Interviewer: The target is a PIN domain-containing protein from Campylobacterales, possibly just one domain of it.

Target sequence: MKTIYLLDTNIISYLADPNSPYRDKIKKKLLSLSEDDIVSVSIITLYELSYGLNTFDGASENKYIFEDGLMFIREYLDIYSLDIAEVDIFGILKSEYKESTGIAKTAIKKKDLDFLILATAINHNAVLVSNDTIFSKIAQTSPNLKYENWTK

Starting minibinder: SKQARRFRRVRELLAEARRAVRRGEKDPELRRELLRALDEVEEELDRSRGGDISGRSIILIALFLRDIIFIAEQ

In silico complex, binder last:
């Protein structure tokens, strides 16, 4: 059985940074996957990395991480564009998160990219790979979300 | 195909890693060790010319090759 793994932007950044303390753990998880498994990202991750690349000056260590991350994705990973089927998934999960947490309207708006990535993961029945605690919290109450933290 | 493109790209990365080691790594013992590791990767890729290498394996090789380049350019 083939599993789709959807890596979030932080996971890509850790793989792109040779000095990251998480790089070896993530590589070990990649090695443990089945040969038929798919390693992927959301198009949203490319948007995030592209903004990061164009926000820092050319001497910044963070710039090379964004540049290498974009190149690595384009060369070797599957990329999922946003799909019309994800619109309702996005709306329902974001609304449920707001009601359950009481988060302010302005604060939850800052999480829109996370909810877009989340909706893509659910639509493809993928395992969302991230160390962001928002996803571990959502996984506790949403049985449709498969979630793994490869930095542990 | 995506797989064929990825296979070509990782072979290009192997060539880049070999150039980086030859030009950048000044410790002769480490340089020899890195070139041997690159030869082993090349043998593995050559065995897989029939198209049997997985996308996961290509990803792991690419990460290894990027580490080699990083070491050589220190």
């Amino acid at each position: 059985m083939k599993t789709i793994y959807l890596l979030d932007t932080n996971i890509i950044s850790y793989l792109a940074d040779p000095n990251s303390p998480y790089r070896d753990k993530i590589k070990k998880k990649l090695l443990s996957l089945s040969e038929d498994d798919i390693v992927s990202v959301s198009i949203i991750t490319l948007y995030e990395l592209s903004y990061g690349l164009n926000t820092f000056d050319g001497a910044s260590e963070n710039k090379y991480i964004f540049e290498d991350g974009l190149m690595f994705i384009r060369e070797y990973l599957d990329i999922y564009s946003l799909d019309i089927a994800e619109v309702d998934i996005f709306g329902i999960l974001k609304s449920e998160y707001k009601e359950s947490t009481g988060i302010a309207k302005t604060a939850i708006k800052k999480k829109d990219l996370d909810f877009l990535i989340l909706a893509t993961a659910i639509n493809h029945n993928a395992v969302l790979v991230s160390n962001d605690t928002i996803f571990s919290k959502i996984a506790q109450t949403s049985p449709n979300l498969k979630y793994e933290n490869w930095t542990k | 195909s995506k797989q064929a493109r990825r296979f070509r790209r990782v072979r290009e990365l192997l060539a880049e890693a070999r150039r980086a080691v030859r030009r950048g790594e000044k410790d002769p013992e480490l340089r020899r060790e890195l070139l041997r590791a690159l030869d082993e990767v090349e043998e593995e890729l050559d065995r897989s010319r029939g198209g049997d290498i997985s996308g996961r394996s290509i990803i792991l090789i690419a990460l290894f090759l990027r580490d080699i380049i990083f070491i050589a350019e220190q």

Designer: The structures are predicted, and every outcome is computed from them rather than measured.

Interviewer: The first trial changes binder Arg9 to Lys, in helix 1. What happens?

Designer: It scores level with the starting design, which remains the baseline. Arg9 forms a salt bridge with target Glu75 and rests against target Tyr76. Lysine loses the bridge but lies against both residues and makes a backbone hydrogen bond with Tyr76, which may compensate.

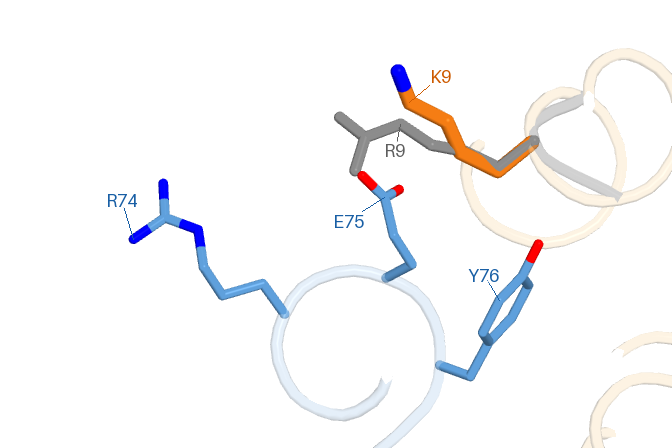
Binder Arg9 to Lys near target Arg74, Glu75 and Tyr76, with the old side chain gray, the new one orange and target residues blue. Each close-up shows one of several predicted models, with close polar atoms joined by dashes; only those that persist from model to model count as bonds in the text.

Interviewer: What about binder Asp67 to Asn, in helix 3?

Designer: Predicted affinity decreases, so Asp67 stays. The aspartate pairs with the positive charges of target Arg23 and Lys27, whereas neutral asparagine only hydrogen-bonds to Arg23. Binder Arg56 and Arg66 gain contact with target Glu35 and Asp68, respectively. Losing the salt bridges may contribute to the drop, but this comparison doesn't establish that they are required.

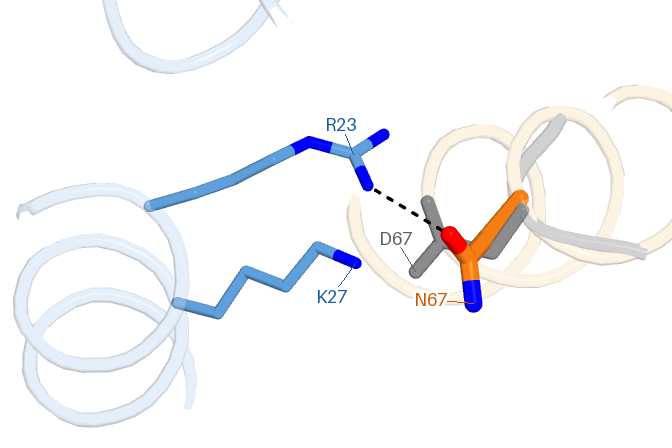
Binder Asp67 to Asn, beside target Arg23 and Lys27.

Interviewer: And binder Arg56 to Lys, near the start of that helix?

Designer: Predicted affinity is essentially unchanged, and the baseline stands. Lysine does what arginine does: it hydrogen-bonds to the backbone of target Leu31 and Leu33, leans on Leu33 and forms a salt bridge with target Glu35. Either long, positive side chain seems to suit this spot.

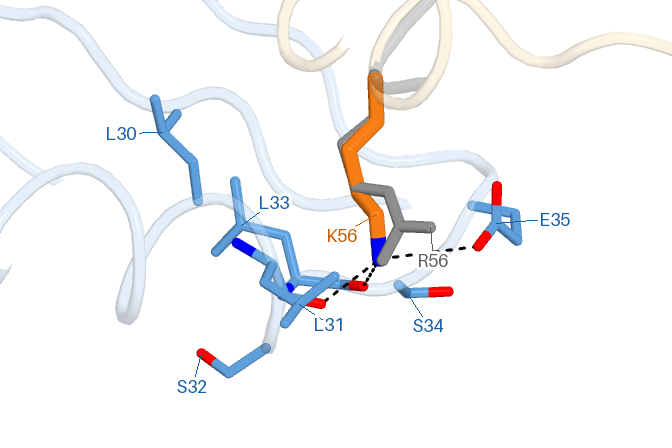
Binder Arg56 to Lys, with target residues Leu30 through Glu35.

Interviewer: How does binder Phe70 to Tyr fare, farther along helix 3?

Designer: The substitution is computed to be neutral and isn't kept. Both rings sit against target Pro18, a common pairing for an aromatic side chain, and the added hydroxyl finds no partner in this model.

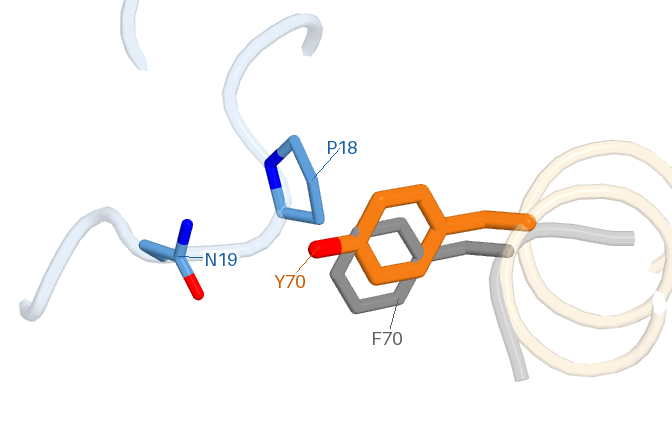
Binder Phe70 to Tyr, next to target Pro18 and Asn19.

Interviewer: Suppose binder Ser57, also in helix 3, becomes Asn.

Designer: That scores about the same as the baseline, so serine stays. Ser57 hydrogen-bonds to target Glu35, which asparagine only grazes. Binder Ser54 also loses its hydrogen bond to Glu35, while binder Arg56 gains contact with it. Those serine bonds appear to be dispensable.

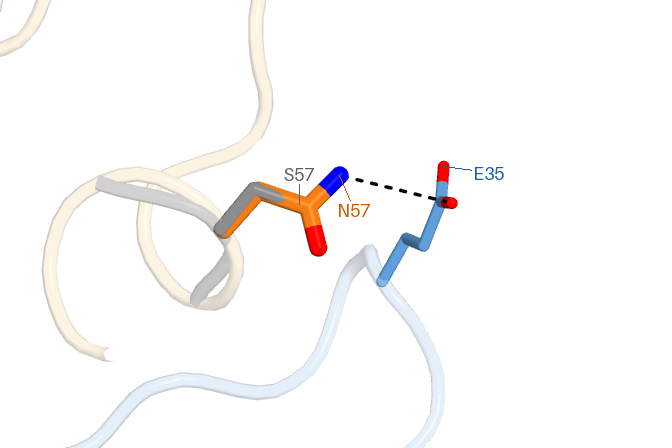
Binder Ser57 to Asn, alongside target Glu35.

Interviewer: What does the neighboring substitution, binder Ile58 to Phe, do?

Designer: It is predicted to destabilize the complex greatly and is discarded. Isoleucine nestles against target Tyr76, but phenylalanine hardly reaches that ring despite being larger. Binder Arg6 also loses its side-chain packing against target Tyr76 and Leu77 and its hydrogen bond to the Leu77 backbone. New contacts, including binder Val10 with Tyr76 and binder Ser54 with the backbone of target Glu35, don't make up for it. I infer that isoleucine's compact, branched shape matters here.

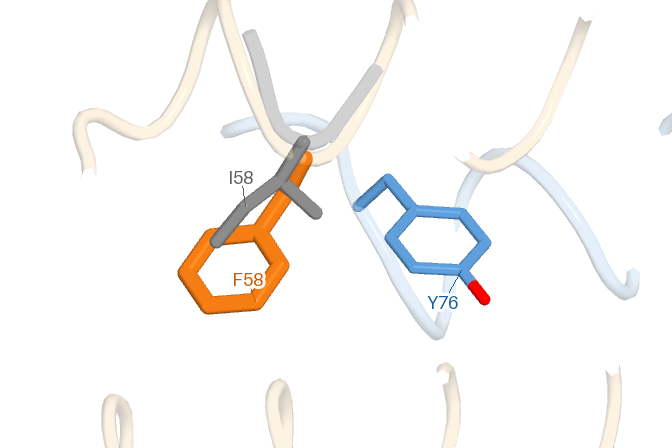
Binder Ile58 to Phe, shown with target Tyr76.

Interviewer: How about binder Arg66 to Met, in helix 3?

Designer: Predicted affinity increases, and this becomes the baseline. Arginine touches only target Phe72, while methionine fits against target Asp68, Met71 and Phe72. A flexible, uncharged side chain probably suits this largely hydrophobic patch better than a charged one.

Other contacts shift too. Binder Arg5 gains a salt bridge with target Glu75, binder Arg9 makes a backbone hydrogen bond with target Tyr76, and binder Val10 settles against that tyrosine. Binder Ser54 and Ser57 give up their hydrogen bonds to target Glu35.

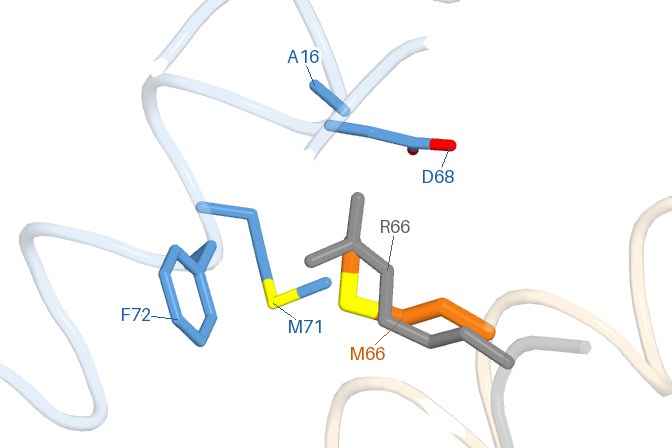
Binder Arg66 to Met, among target Ala16, Asp68, Met71 and Phe72.

Interviewer: With Met66 in place, what comes of binder Arg9 to Lys?

Designer: It scores on a par with the new baseline and isn't adopted. Lysine preserves the contacts with target Glu75 and Tyr76, including the backbone hydrogen bond, but not the salt bridge. Binder Arg5 also loses a hydrogen bond to the Glu75 backbone. Neither loss seems to cost much.

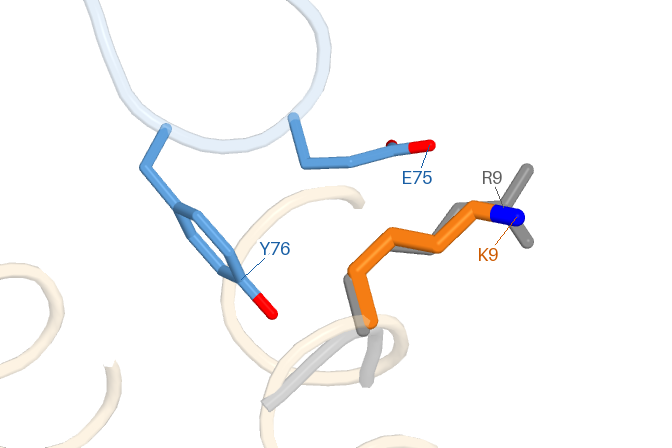
Binder Arg9 to Lys, facing target Glu75 and Tyr76.

Interviewer: And binder Phe70 to Tyr on this baseline?

Designer: Predicted affinity holds steady, so phenylalanine remains. Either ring now contacts target Pro18 and Tyr64, and tyrosine adds a hydrogen bond to target Asn19. That bond brings no evident gain, perhaps because it replaces bonds both groups could make with water.

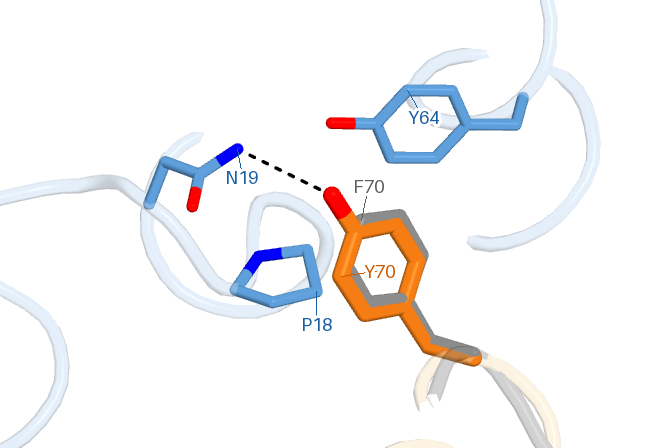
Binder Phe70 to Tyr, with target Pro18, Asn19 and Tyr64.

Interviewer: What happens when binder Ile58 changes to Lys?

Designer: It scores far below the baseline and is dropped. Where isoleucine meets target Tyr76, lysine makes no lasting contact with the target. Binder Met66 also comes away from target Phe72, and binder Arg5 loses its hydrogen bond to the backbone of target Glu75. Both a bulky ring and a long, charged chain fare poorly here, which suggests that a snug aliphatic fit against Tyr76 helps seat the wider interface.

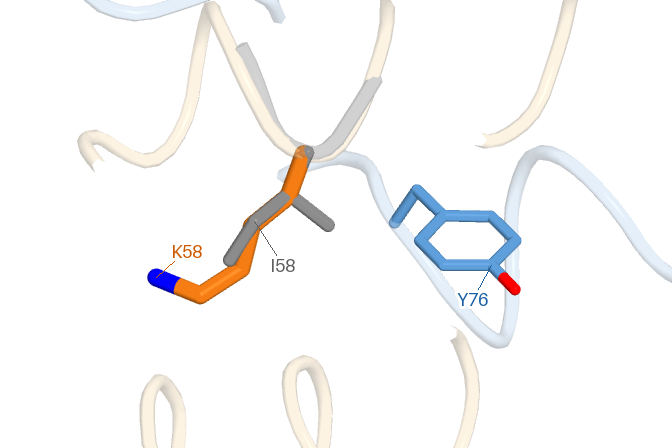
Binder Ile58 to Lys, near target Tyr76.

Interviewer: What about binder Gly55 to Gln, at the beginning of helix 3?

Designer: This is computed to be favorable, and the baseline now carries both Gln55 and Met66. Glycine has no side chain and no consistent contact with the target. Glutamine lies against target Val39 and hydrogen-bonds to the backbone of Val39 and target Tyr76, although binder Arg6 loses its packing with target Leu77.

The amide probably helps by linking a target strand to the end of a target helix, using main-chain groups that are held fairly rigidly. Glutamine also favors a helix more than glycine does, which could contribute.

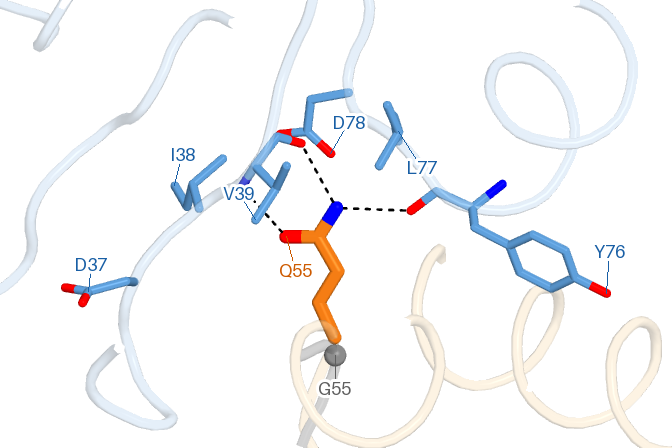
Binder Gly55 to Gln, with target Asp37 through Val39 and Tyr76 through Asp78.

Interviewer: Does binder Arg9 to Lys behave differently alongside Gln55?

Designer: No, it is again computed to be neutral, and arginine stays. The salt bridge with target Glu75 disappears, as does binder Arg5's bond to that residue's backbone. Lysine still lies along Glu75 and target Tyr76 and keeps the backbone hydrogen bond with Tyr76. These shared contacts may matter more than the charge pair.

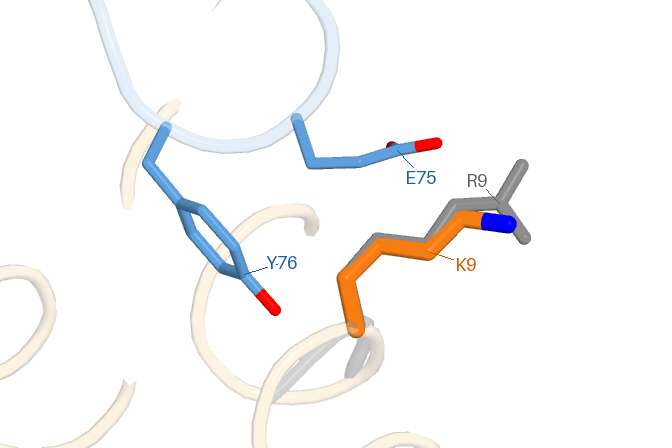
Binder Arg9 to Lys, beside target Glu75 and Tyr76.

Interviewer: How does binder Phe70 to Tyr do in that setting?

Designer: It scores neither above nor below the baseline, which is retained. Tyrosine keeps the ring contacts with target Pro18 and Tyr64 and again hydrogen-bonds to target Asn19. On each baseline, the hydroxyl seems to be optional.

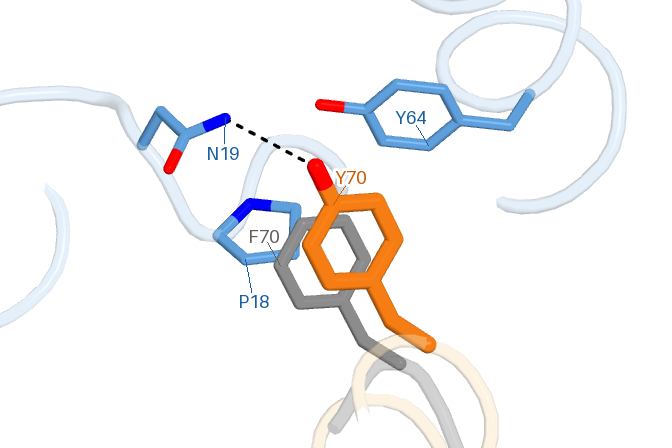
Binder Phe70 to Tyr, among target Pro18, Asn19 and Tyr64.

Interviewer: What if binder Asp67 becomes Glu?

Designer: Predicted affinity stays about where it is, and the substitution isn't carried forward. The longer acid keeps the salt bridge with target Lys27 but loses the one with target Arg23. Evidently this baseline can manage without engaging both.

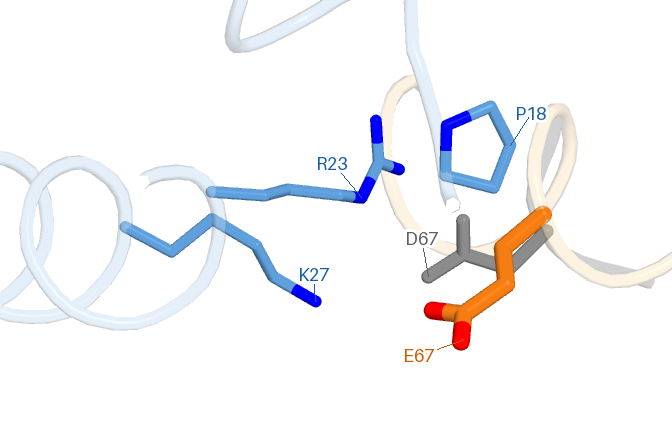
Binder Asp67 to Glu, near target Pro18, Arg23 and Lys27.

Interviewer: Back in helix 1, how does binder Val10 to Leu fare?

Designer: It is predicted neither to stabilize nor to destabilize the complex, so valine stays. Both side chains touch target Tyr76, and leucine's extra carbon reaches no new partner. Either aliphatic residue appears adequate on this side of the ring.

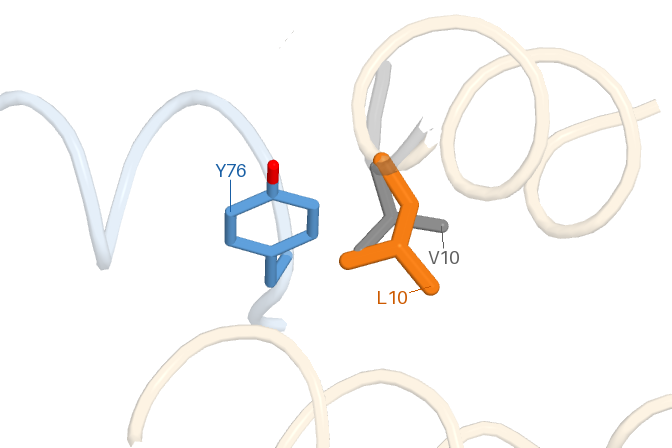
Binder Val10 to Leu, next to target Tyr76.

Interviewer: And binder Ser54 to Ala, in the loop before helix 3?

Designer: The two versions score much alike, leaving the baseline as it is. Serine now rests against target Glu35 without a hydrogen bond, and alanine does the same, so removing the hydroxyl presumably sacrifices little. Binder Leu60 picks up a contact with target Leu30, to no apparent benefit.

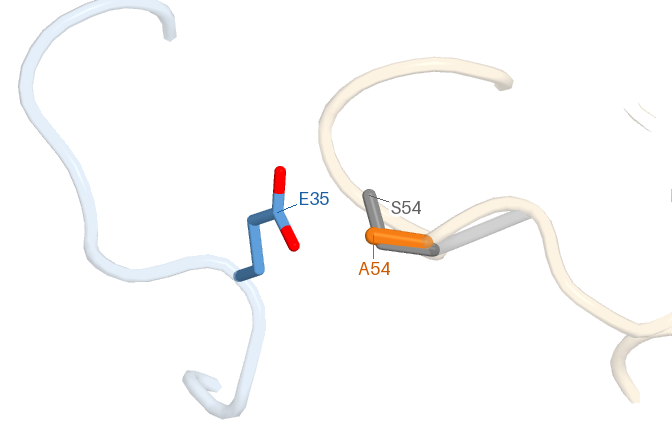
Binder Ser54 to Ala, shown with target Glu35.

Interviewer: What does binder Asp67 to Trp do?

Designer: It is computed to be neutral, and aspartate remains. The salt bridges with target Arg23 and Lys27 both vanish, and tryptophan merely brushes Arg23 and target Pro18. Those bridges therefore look nonessential here, and their loss alone can't account for the drop with asparagine. That trial uses the starting design, which might matter, but the contacts don't explain the difference.

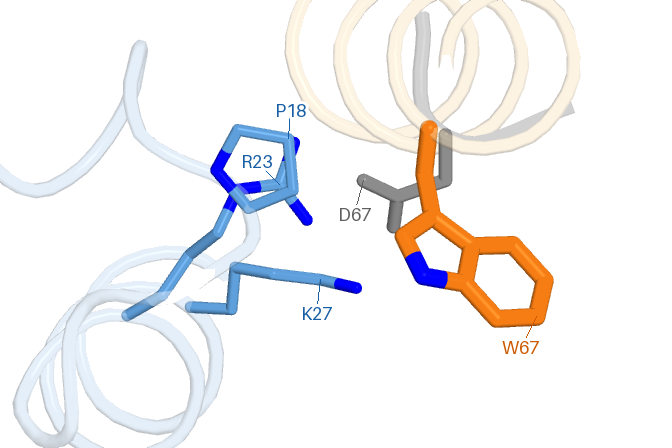
Binder Asp67 to Trp, with target Pro18, Arg23 and Lys27.

Interviewer: How about binder Ser54 to Asp?

Designer: Predicted affinity shows no real change, so serine is kept. Aspartate maintains the contact with target Glu35 while placing a negative charge close to it. Like charges repel, but a loop residue may have enough freedom and surrounding water to soften the effect.

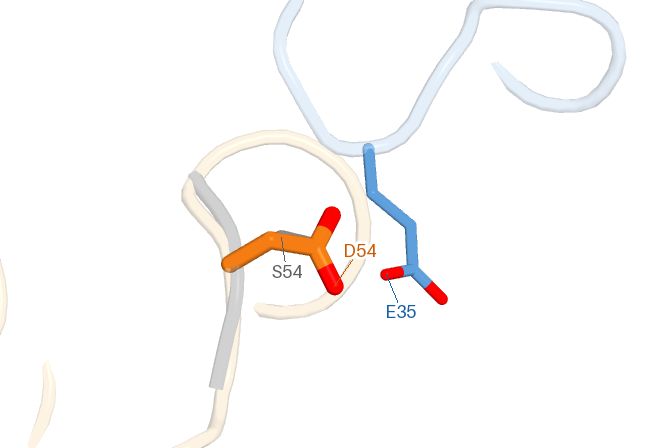
Binder Ser54 to Asp, alongside target Glu35.

Interviewer: Which design is best overall?

Designer: The one combining Arg66 to Met with Gly55 to Gln. It scores far above the starting design, and its interface is predicted with confidence.

Its sequence is: SKQARRFRRVRELLAEARRAVRRGEKDPELRRELLRALDEVEEELDRSRGGDISQRSIILIALFLMDIIFIAEQ

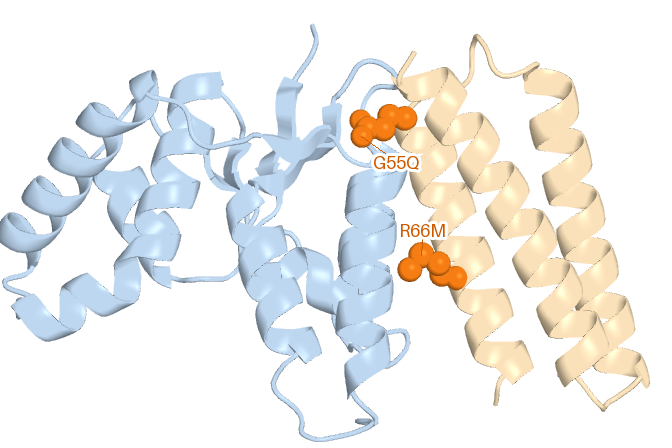
The whole final complex, with the target pale blue, the binder pale orange and the side chains that differ from the start as orange spheres.

Interviewer: So what does this target want from a binder?

Designer: The predictions favor a hydrophobic face on helix 3, bordered by polar contacts. Binder position 58 prefers the compact, branched isoleucine against target Tyr76. Position 66 does better with methionine than arginine beside target Met71 and Phe72, and position 55 benefits from a glutamine that reaches the backbone of target Val39 and Tyr76. Binder Ile59, Leu60, Ala62 and Leu63 complete that face, covering target Leu15, Leu31, Val39, Phe72, Tyr76 and Leu77, though no trial varies them.

Around the edge, binder Lys2 and Arg6 pair with target Asp78, and binder Arg5 with target Glu75, also untested. Either arginine or lysine serves at binder positions 9 and 56, either phenylalanine or tyrosine at 70, and either valine or leucine at 10. Positions 54 and 57 tolerate the small changes tried. Aspartate at 67 complements target Arg23 and Lys27, although glutamate and tryptophan score similarly.

The predictions argue most strongly against a bulky aromatic or a long, charged side chain at 58, and against asparagine at 67 in the starting design. They favor preserving the fit around target Tyr76 and Phe72 and reaching available backbone groups, while an extra hydrogen bond or salt bridge at the edge often changes little.